# Changing a minibinder against a DUF86 domain-containing protein

The starting design was a 71-residue helical minibinder, modelled against a mostly helical face of a DUF86 domain-containing protein from Methanomicrobiales.

Target sequence: MKDDSVYLRHILDEIAFLERIAKDRTLNDLINDDYFSHAVRSAIEVIGEAANNVPESVKGEYPDLPWKEMAALRNRIIHGYFRIDYSIVWDVIVNDLPEVKPAIFTILRDMDQHS

Starting design: MRSYPFFLKRFPPSQRGEVAELFREAYEYFTDDEYADFFFFMLLRGKGLVSEEEAEAYIRRIREIFRRRAQ

A model of the two together, with the target as the first chain:
Amino acid sequence: MKDDSVYLRHILDEIAFLERIAKDRTLNDLINDDYFSHAVRSAIEVIGEAANNVPESVKGEYPDLPWKEMAALRNRIIHGYFRIDYSIVWDVIVNDLPEVKPAIFTILRDMDQHS
Amino acid sequence: MRSYPFFLKRFPPSQRGEVAELFREAYEYFTDDEYADFFFFMLLRGKGLVSEEEAEAYIRRIREIFRRRAQ
Repeated sequence: MKDDSVYLRHILDEIAFLERIAKDRTLNDLINDDYFSHAVRSAIEVIGEAANNVPESVKGEYPDLPWKEMAALRNRIIHGYFRIDYSIVWDVIVNDLPEVKPAIFTILRDMDQHS
Repeated sequence: MRSYPFFLKRFPPSQRGEVAELFREAYEYFTDDEYADFFFFMLLRGKGLVSEEEAEAYIRRIREIFRRRAQ
């Protein structure tokens, strides 16, 4: 029961990390800076794995969150490395993942109120 | 209804009904790897980085897959 929140906290932590390392960076940095691109891919792998491990009951209560798509990012990184479209990855980490954070906070708050 | 609402706003309103249906079918009928490829294709399409001809050809292919697997 309390372990249901562990994966949600992993997602939050990695999104916050991505925001921190992407600050003042550009798509060109993601393409050309190997340390930066490795950090981004590592964070996406954690996010996607955590999304896979969030219980289906939790995902069923919050179906508007991009659970499948977070896992899809990870799957693309793992299985499509020659075809990684960094412009898409950049767009997702800058424009989409930040919107996930407040939604995850809401889930964690709801879990506390029902525990 | 699943998690695609985050990405529908990337599409013109006239396309959102079709896009939503494609996501629902992909969610049901695609493997995880196929879904990831589909998701990235749709994000490229939403950015205008896929021609309409290429998008139409891809959609025809995946709808055939959906039809076969729905049987």

On the binder's first helix, F6 and F7 lay around target P66, while K9 and R10 paired with the acidic patch of target D91, D96 and E99. The second helix rested Y27 on target K68. The third laid Y35 and F39 over target E69 and A72, and set F40 among target L73, R76, I88 and V89.

All structures and outcomes here came from computed predictions, not measurements. Each trial was built from and compared with the best design so far, called the template.

## Trial 1: L44A and L49K

Binder L44 rested on target I88, and L49, in a loop, grazed target S87. The predicted call for this pair of changes was enhanced binding. A44 kept only a faint contact with I88, but K49 formed a salt bridge with target D85 and a hydrogen bond to S87. Lysine probably suited this polar edge better than leucine, although neither change was tested alone. Both entered the template.

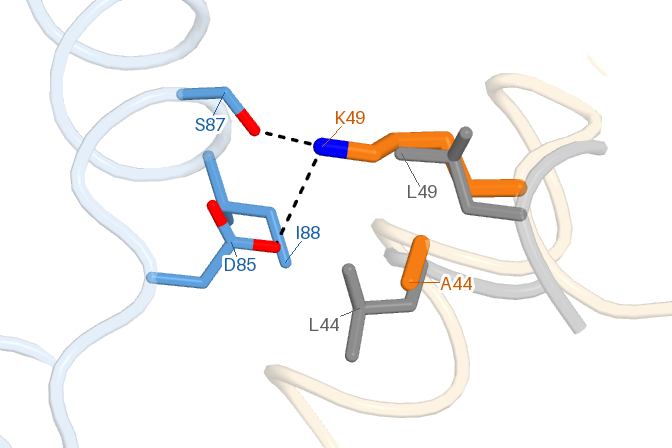
L49K and L44A beside target D85, S87 and I88, with old side chains in gray, new ones in orange and target residues in blue. In every panel, a dashed line is a polar contact in that particular model; the discussion ignores those that don't recur across predictions.

## Trial 2: M1Q and F40N

Binder M1 brushed target P63, while F40 nestled among target L73, R76, I88 and V89. Versus the template, the variant was predicted to bind far worse. It could not be placed reliably on the target, so its contacts were unknown. Putting a small polar amide into a largely hydrophobic site was the likelier cause, though M1Q could have contributed. Neither change was kept.

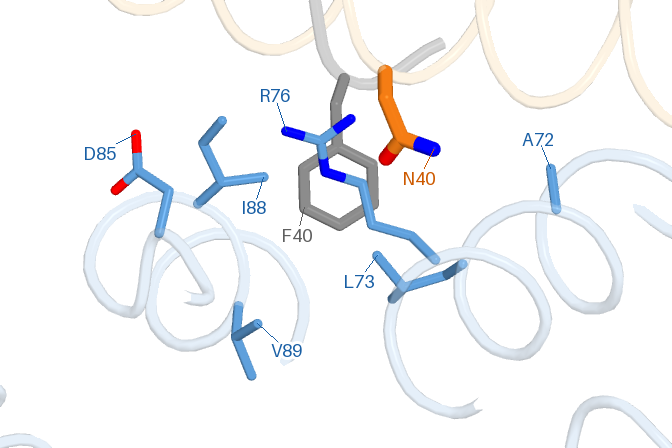
F40N among target L73, R76, I88 and V89.

## Trial 3: K47M

In the template, binder K47 lay against target D91 and formed a salt bridge with it. Variant K47M behaved as an improved binder in the prediction. Methionine gave up the charge pair but spread across target S87, I88 and D91. Covering I88 may have been worth more than a salt bridge competing with water. M47 was carried forward.

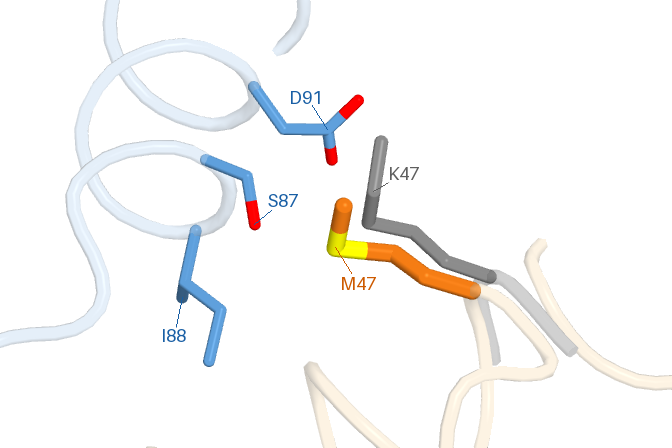
K47M beside target S87, I88 and D91.

## Trial 4: L43A

Binder L43 leaned on target I88. Built from the template, the L43A variant was computed to be the weaker binder. Alanine still reached I88, but its methyl group presumably buried less of that hydrophobic surface. L43 stayed.

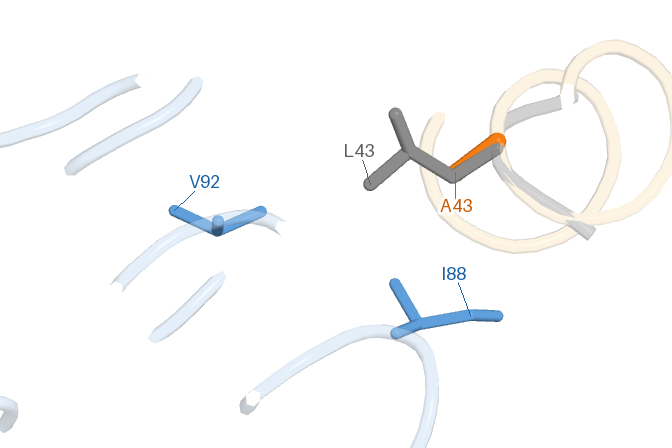
L43A near target I88 and V92.

## Trial 5: Y27E and Y35E

Both binder tyrosines touched target K68, and Y35 also covered target E69 and A72, hydrogen bonding to E69. Carrying both glutamates, the binder was severely impaired in predicted binding. E27 still touched K68 and E35 formed a salt bridge with it, but binder D32 lost its own bridge to that lysine. Lost aromatic surface and added negative charge near E69 were plausible causes. Both changes were dropped.

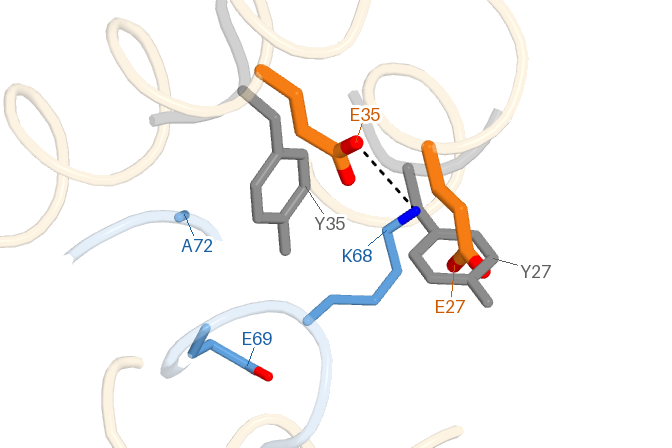
Y35E and Y27E facing target K68, E69 and A72.

## Trial 6: F39H

Binder F39 lay over target E69 and A72. The computed annotation for F39H was affinity-reducing. Histidine kept the same neighbours, while other contacts shifted, with binder F40 losing touch with target V89. The more polar ring was probably costlier to bury. The template kept F39.

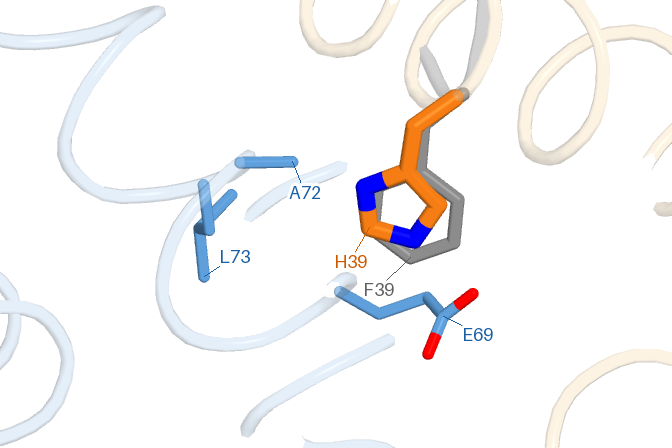
F39H near target E69, A72 and L73.

## Trial 7: Y4N and F23K

Binder Y4 rested against target P66, and F23 just reached target E69. The predicted call was essentially no effect on binding. N4 only skimmed P66 and E69, while K23 formed a salt bridge with E69. The gain may have offset the loss, or both may have mattered little. The template stood.

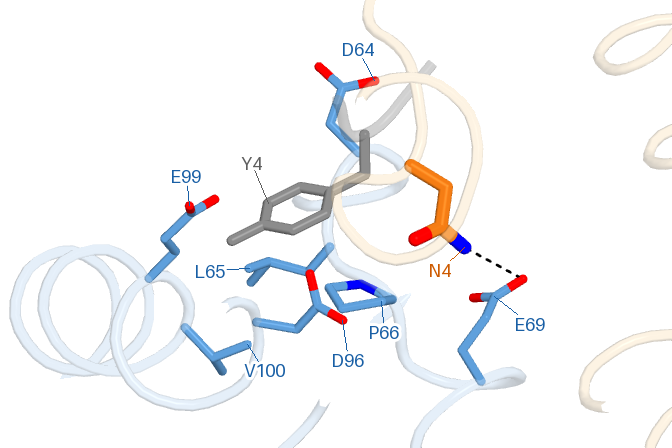
Y4N near target P66 and E69.

## Trial 8: R2S

Binder R2, in the N-terminal loop, had no lasting contact with the target. Versus the template, R2S was predicted to bind about equally well. Serine made only glancing contact with target E69, so apparently little was gained or lost. R2 stayed.

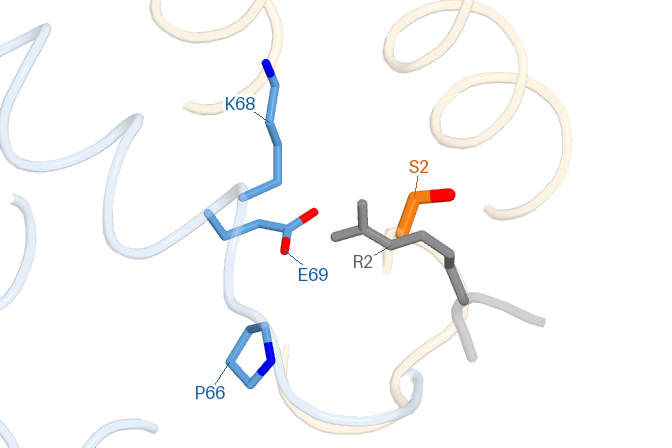
R2S with target P66, K68 and E69.

## Trial 9: F39L and G46A

Binder F39 covered target E69 and A72, whereas G46 had no regular partner on the target. The variant behaved as the template's equivalent in the prediction. L39 held E69 but not A72, and A46 remained off the interface. Set beside F39H, this suggested that nonpolar character mattered more here than a ring. Neither change was kept.

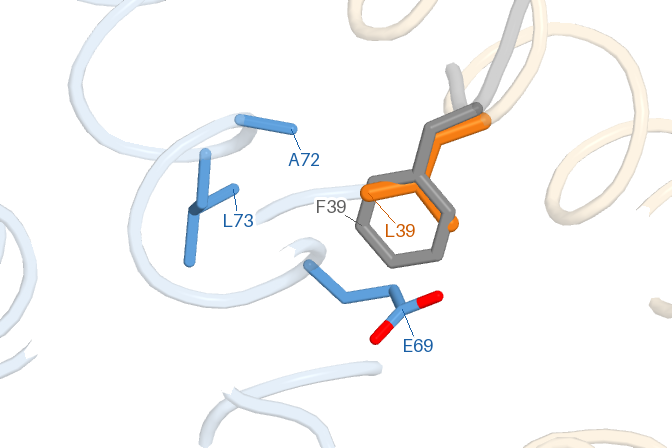
F39L beside target E69, A72 and L73.

## Trial 10: F6K and K49H

Binder F6 lay against target P66 and D96, and K49 made polar bonds to target D85 and S87. This variant was modelled as a weaker binder than the template. K6 merely brushed target E99, and H49 lost the salt bridge and scarcely reached S87. Losing either the hydrophobic contact or the charge pair could explain the drop. Both changes were discarded.

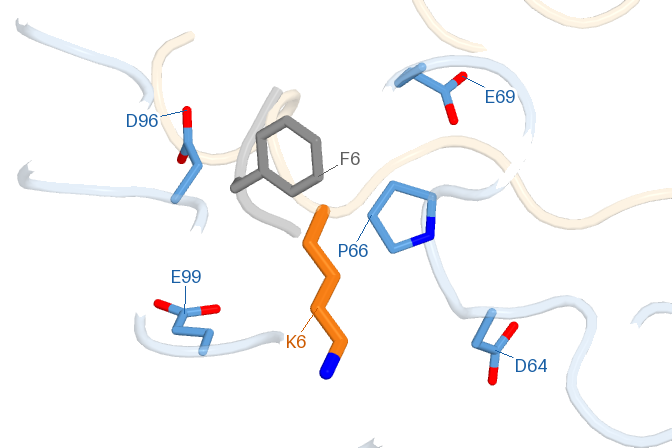
F6K near target P66, D96 and E99.

## Trial 11: R2E

This change reversed the charge of binder R2, which had no persistent target contact. Carrying R2E, the binder was about unchanged in predicted binding. Glutamate found no partner either, and was probably left facing solvent. The template stood.

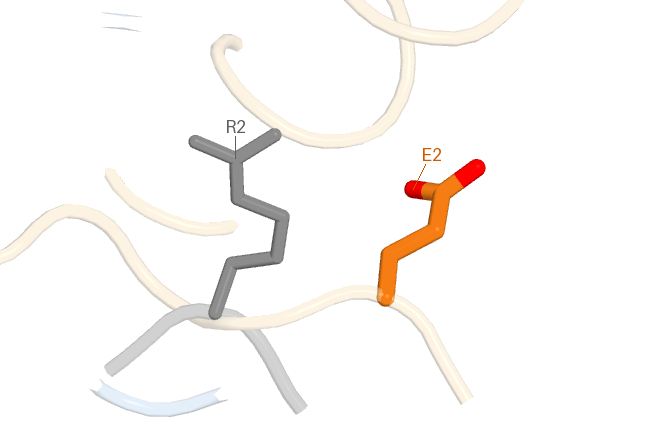
R2E, with the old binder laid onto the new pose and no target residue near enough to draw.

## Trial 12: M1R and Y27Q

Binder M1 had no stable contact in this template, and Y27 leaned on target K68. The computed annotation was affinity-neutral. R1 settled against target P63, while Q27 kept the K68 contact and hydrogen bonded to target E69. Position 27 thus seemed not to need a ring, hinting that Y35 was the greater loss in trial 5, without proving it. Neither change was kept.

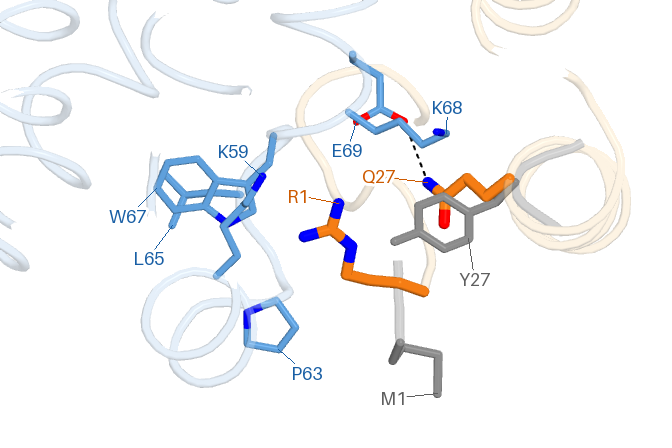
Y27Q and M1R with target P63, K68 and E69.

## Trial 13: F6L and D32E

Binder F6 touched target P66 and D96, and D32 formed a salt bridge with target K68. The predicted call was that binding stayed about level. L6 lay against target P66 and E99, while E32 lost the bridge and grazed target N75. Leucine appeared to preserve the hydrophobic contact, and the bridge seemed dispensable in this combination. The template remained.

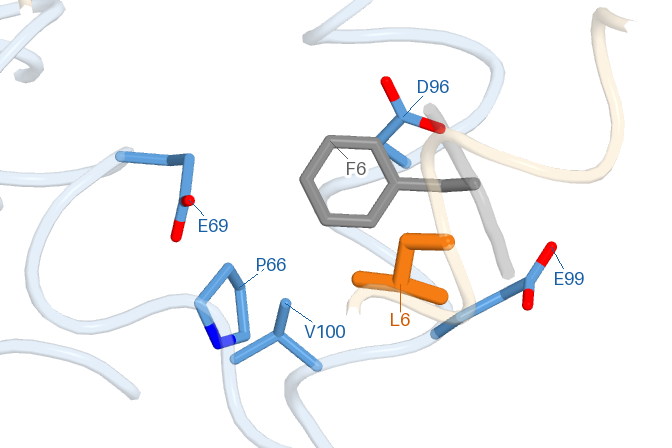
F6L near target P66, D96 and E99.

## Trial 14: R2V and S3T

In this template, neither binder R2 nor S3 engaged the target consistently. The variant was expected to bind about as well as the template. V2 found no partner and T3 just reached target D64, probably too little to matter. Neither was carried forward.

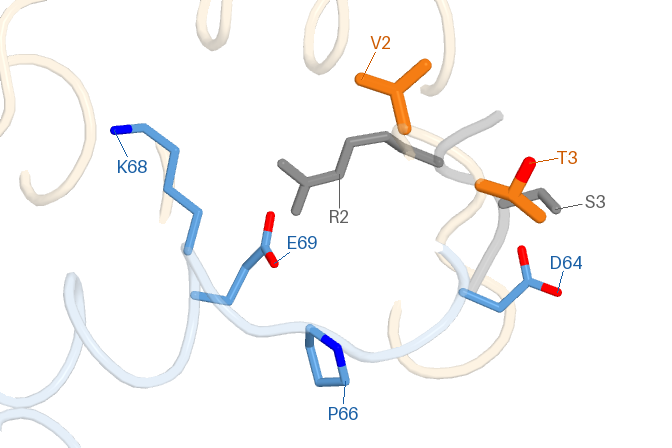
R2V and S3T near target D64, P66 and E69.

## Trial 15: F40E and M47K

Binder F40 sat among target L73, R76, I88 and V89, and M47 covered target S87, I88 and D91. The variant behaved as a heavily compromised binder in the prediction. E40 formed a salt bridge with R76 but lost the hydrophobic neighbours, and K47 only brushed S87. The new charge pair apparently could not replace the lost nonpolar contact. Both changes were dropped.

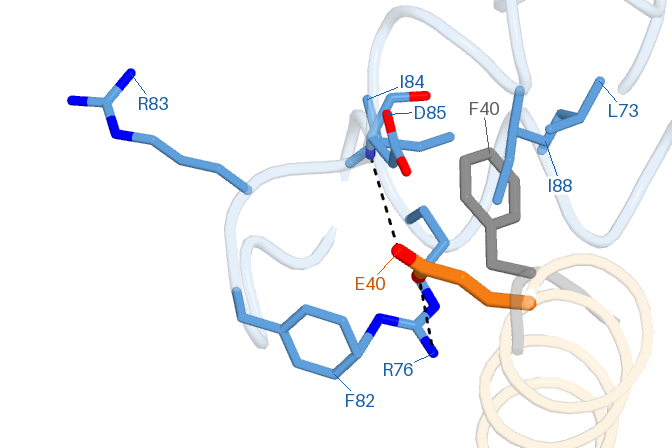
F40E among target L73, R76, D85 and I88.

## Trial 16: R10Q and F40E

Binder R10 formed salt bridges with target D91 and D96, and F40 occupied the site around target L73 and I88. Built from the template, this variant was computed to be much the weaker binder. Q10 held the same aspartates through hydrogen bonds, while E40 paired with target R76 and touched I88 but not L73 or V89. Every polar replacement of F40 had accompanied a large drop, pointing to that ring and leaving the cost of R10Q unresolved. The template stood.

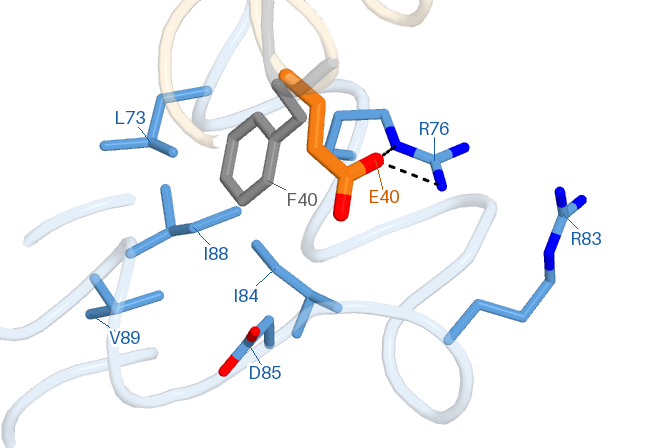
F40E with target L73, R76, I88 and V89.

## Trial 17: M1P and S3G

Binder M1 and S3 both lacked a lasting target contact. Carrying M1P and S3G, the binder was improved in predicted binding. P1 stayed free, but G3 lightly touched the target's P63 to P66 loop and E69, and binder R2 gained a backbone-to-backbone hydrogen bond with P63. Removing the serine side chain may have let the backbones approach, although proline could also have helped. Both changes entered the template.

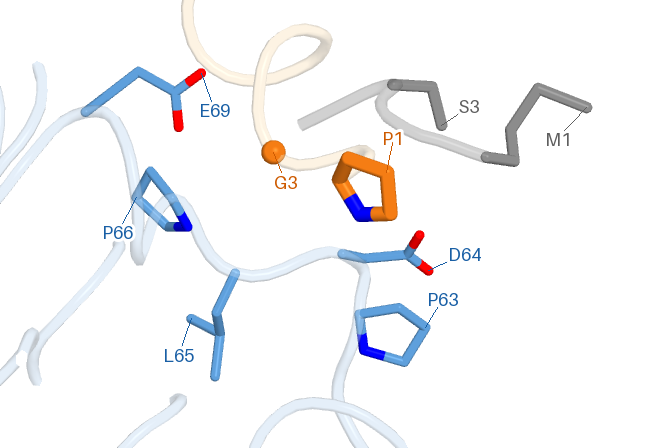
S3G and M1P near target P63, D64, P66 and E69, with the old binder laid onto the new pose.

## Trial 18: R2S

Binder R2 now rested on target P63, with their backbones hydrogen bonded. The computed annotation for R2S was affinity-neutral. S2 and the backbone of binder G3 hydrogen bonded to target E69, while binder P1 moved against P63. The terminus seemed able to trade one set of contacts for another. R2 stayed.

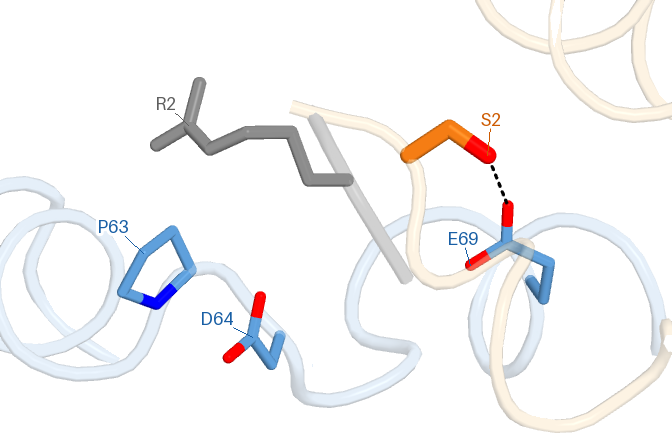
R2S beside target P63, D64 and E69.

## Trial 19: P5R and F6M

Binder P5 had no regular target partner, and F6 lay against target L65, P66, E99 and V100. The predicted call was enhanced binding. R5 formed a salt bridge with target D64, M6 fitted against target P66, D96, E99 and V100, and binder G3 gained a backbone hydrogen bond with target P63. The added charge pair and the flexible nonpolar side chain may each have helped. Both were kept.

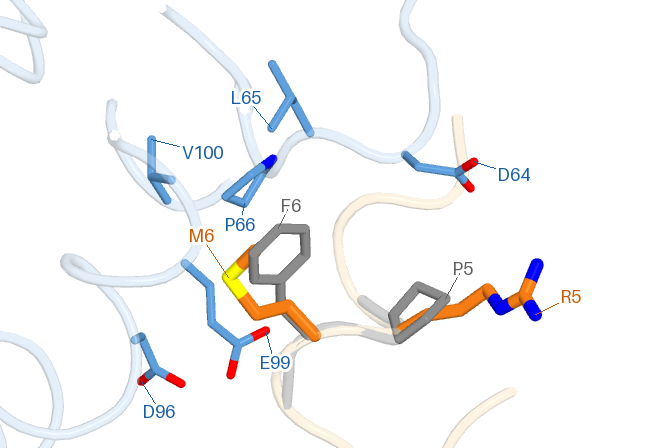
F6M and P5R with target D64, P66, D96, E99 and V100.

## The final design and what the target wants

The best design came from trial 19 and carried M1P, S3G, P5R, F6M, L44A, K47M and L49K. It was predicted to bind far better than the start, with a confidently modelled interface.

Final design: PRGYRMFLKRFPPSQRGEVAELFREAYEYFTDDEYADFFFFMLARGMGKVSEEEAEAYIRRIREIFRRRAQ

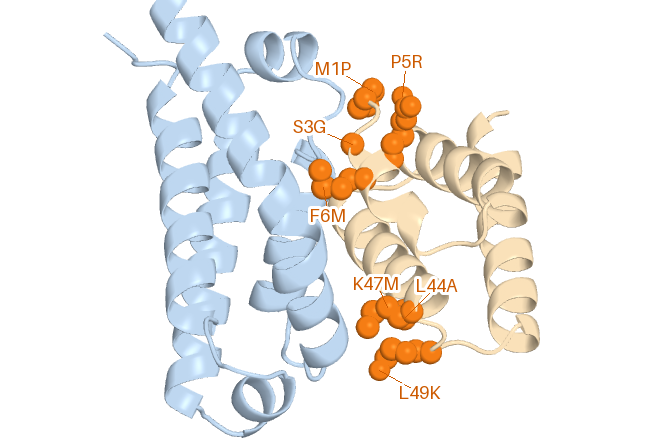
The final complex, with the target in pale blue, the binder in pale orange and side chains that differ from the start as orange spheres.

The predictions favored a hydrophobic centre on the binder's third helix: F40 among target L73, R76, I88 and V89, with sizeable nonpolar side chains at 43 and 47 over I88. Beside target E69 and A72, they favored keeping Y35 and a nonpolar residue at 39. Single changes supported positions 39, 43 and 47, whereas the case for F40 and Y35 rested on paired changes.

Around that centre, the favored design met the target's acidic residues with positive charge: binder R5 at D64, K49 at D85, and K9 and R10 at the patch of D91, D96 and E99. It also had a nonpolar side chain at binder position 6 over target P66, and glycine at position 3 beside the target's loop. The side chain at binder position 2 mattered little.

The predictions argued against shrinking binder L43 and against histidine at 39. From paired changes, they also cautioned against charge at 6 or 35 and polar residues at 40, even where the replacement gained a salt bridge.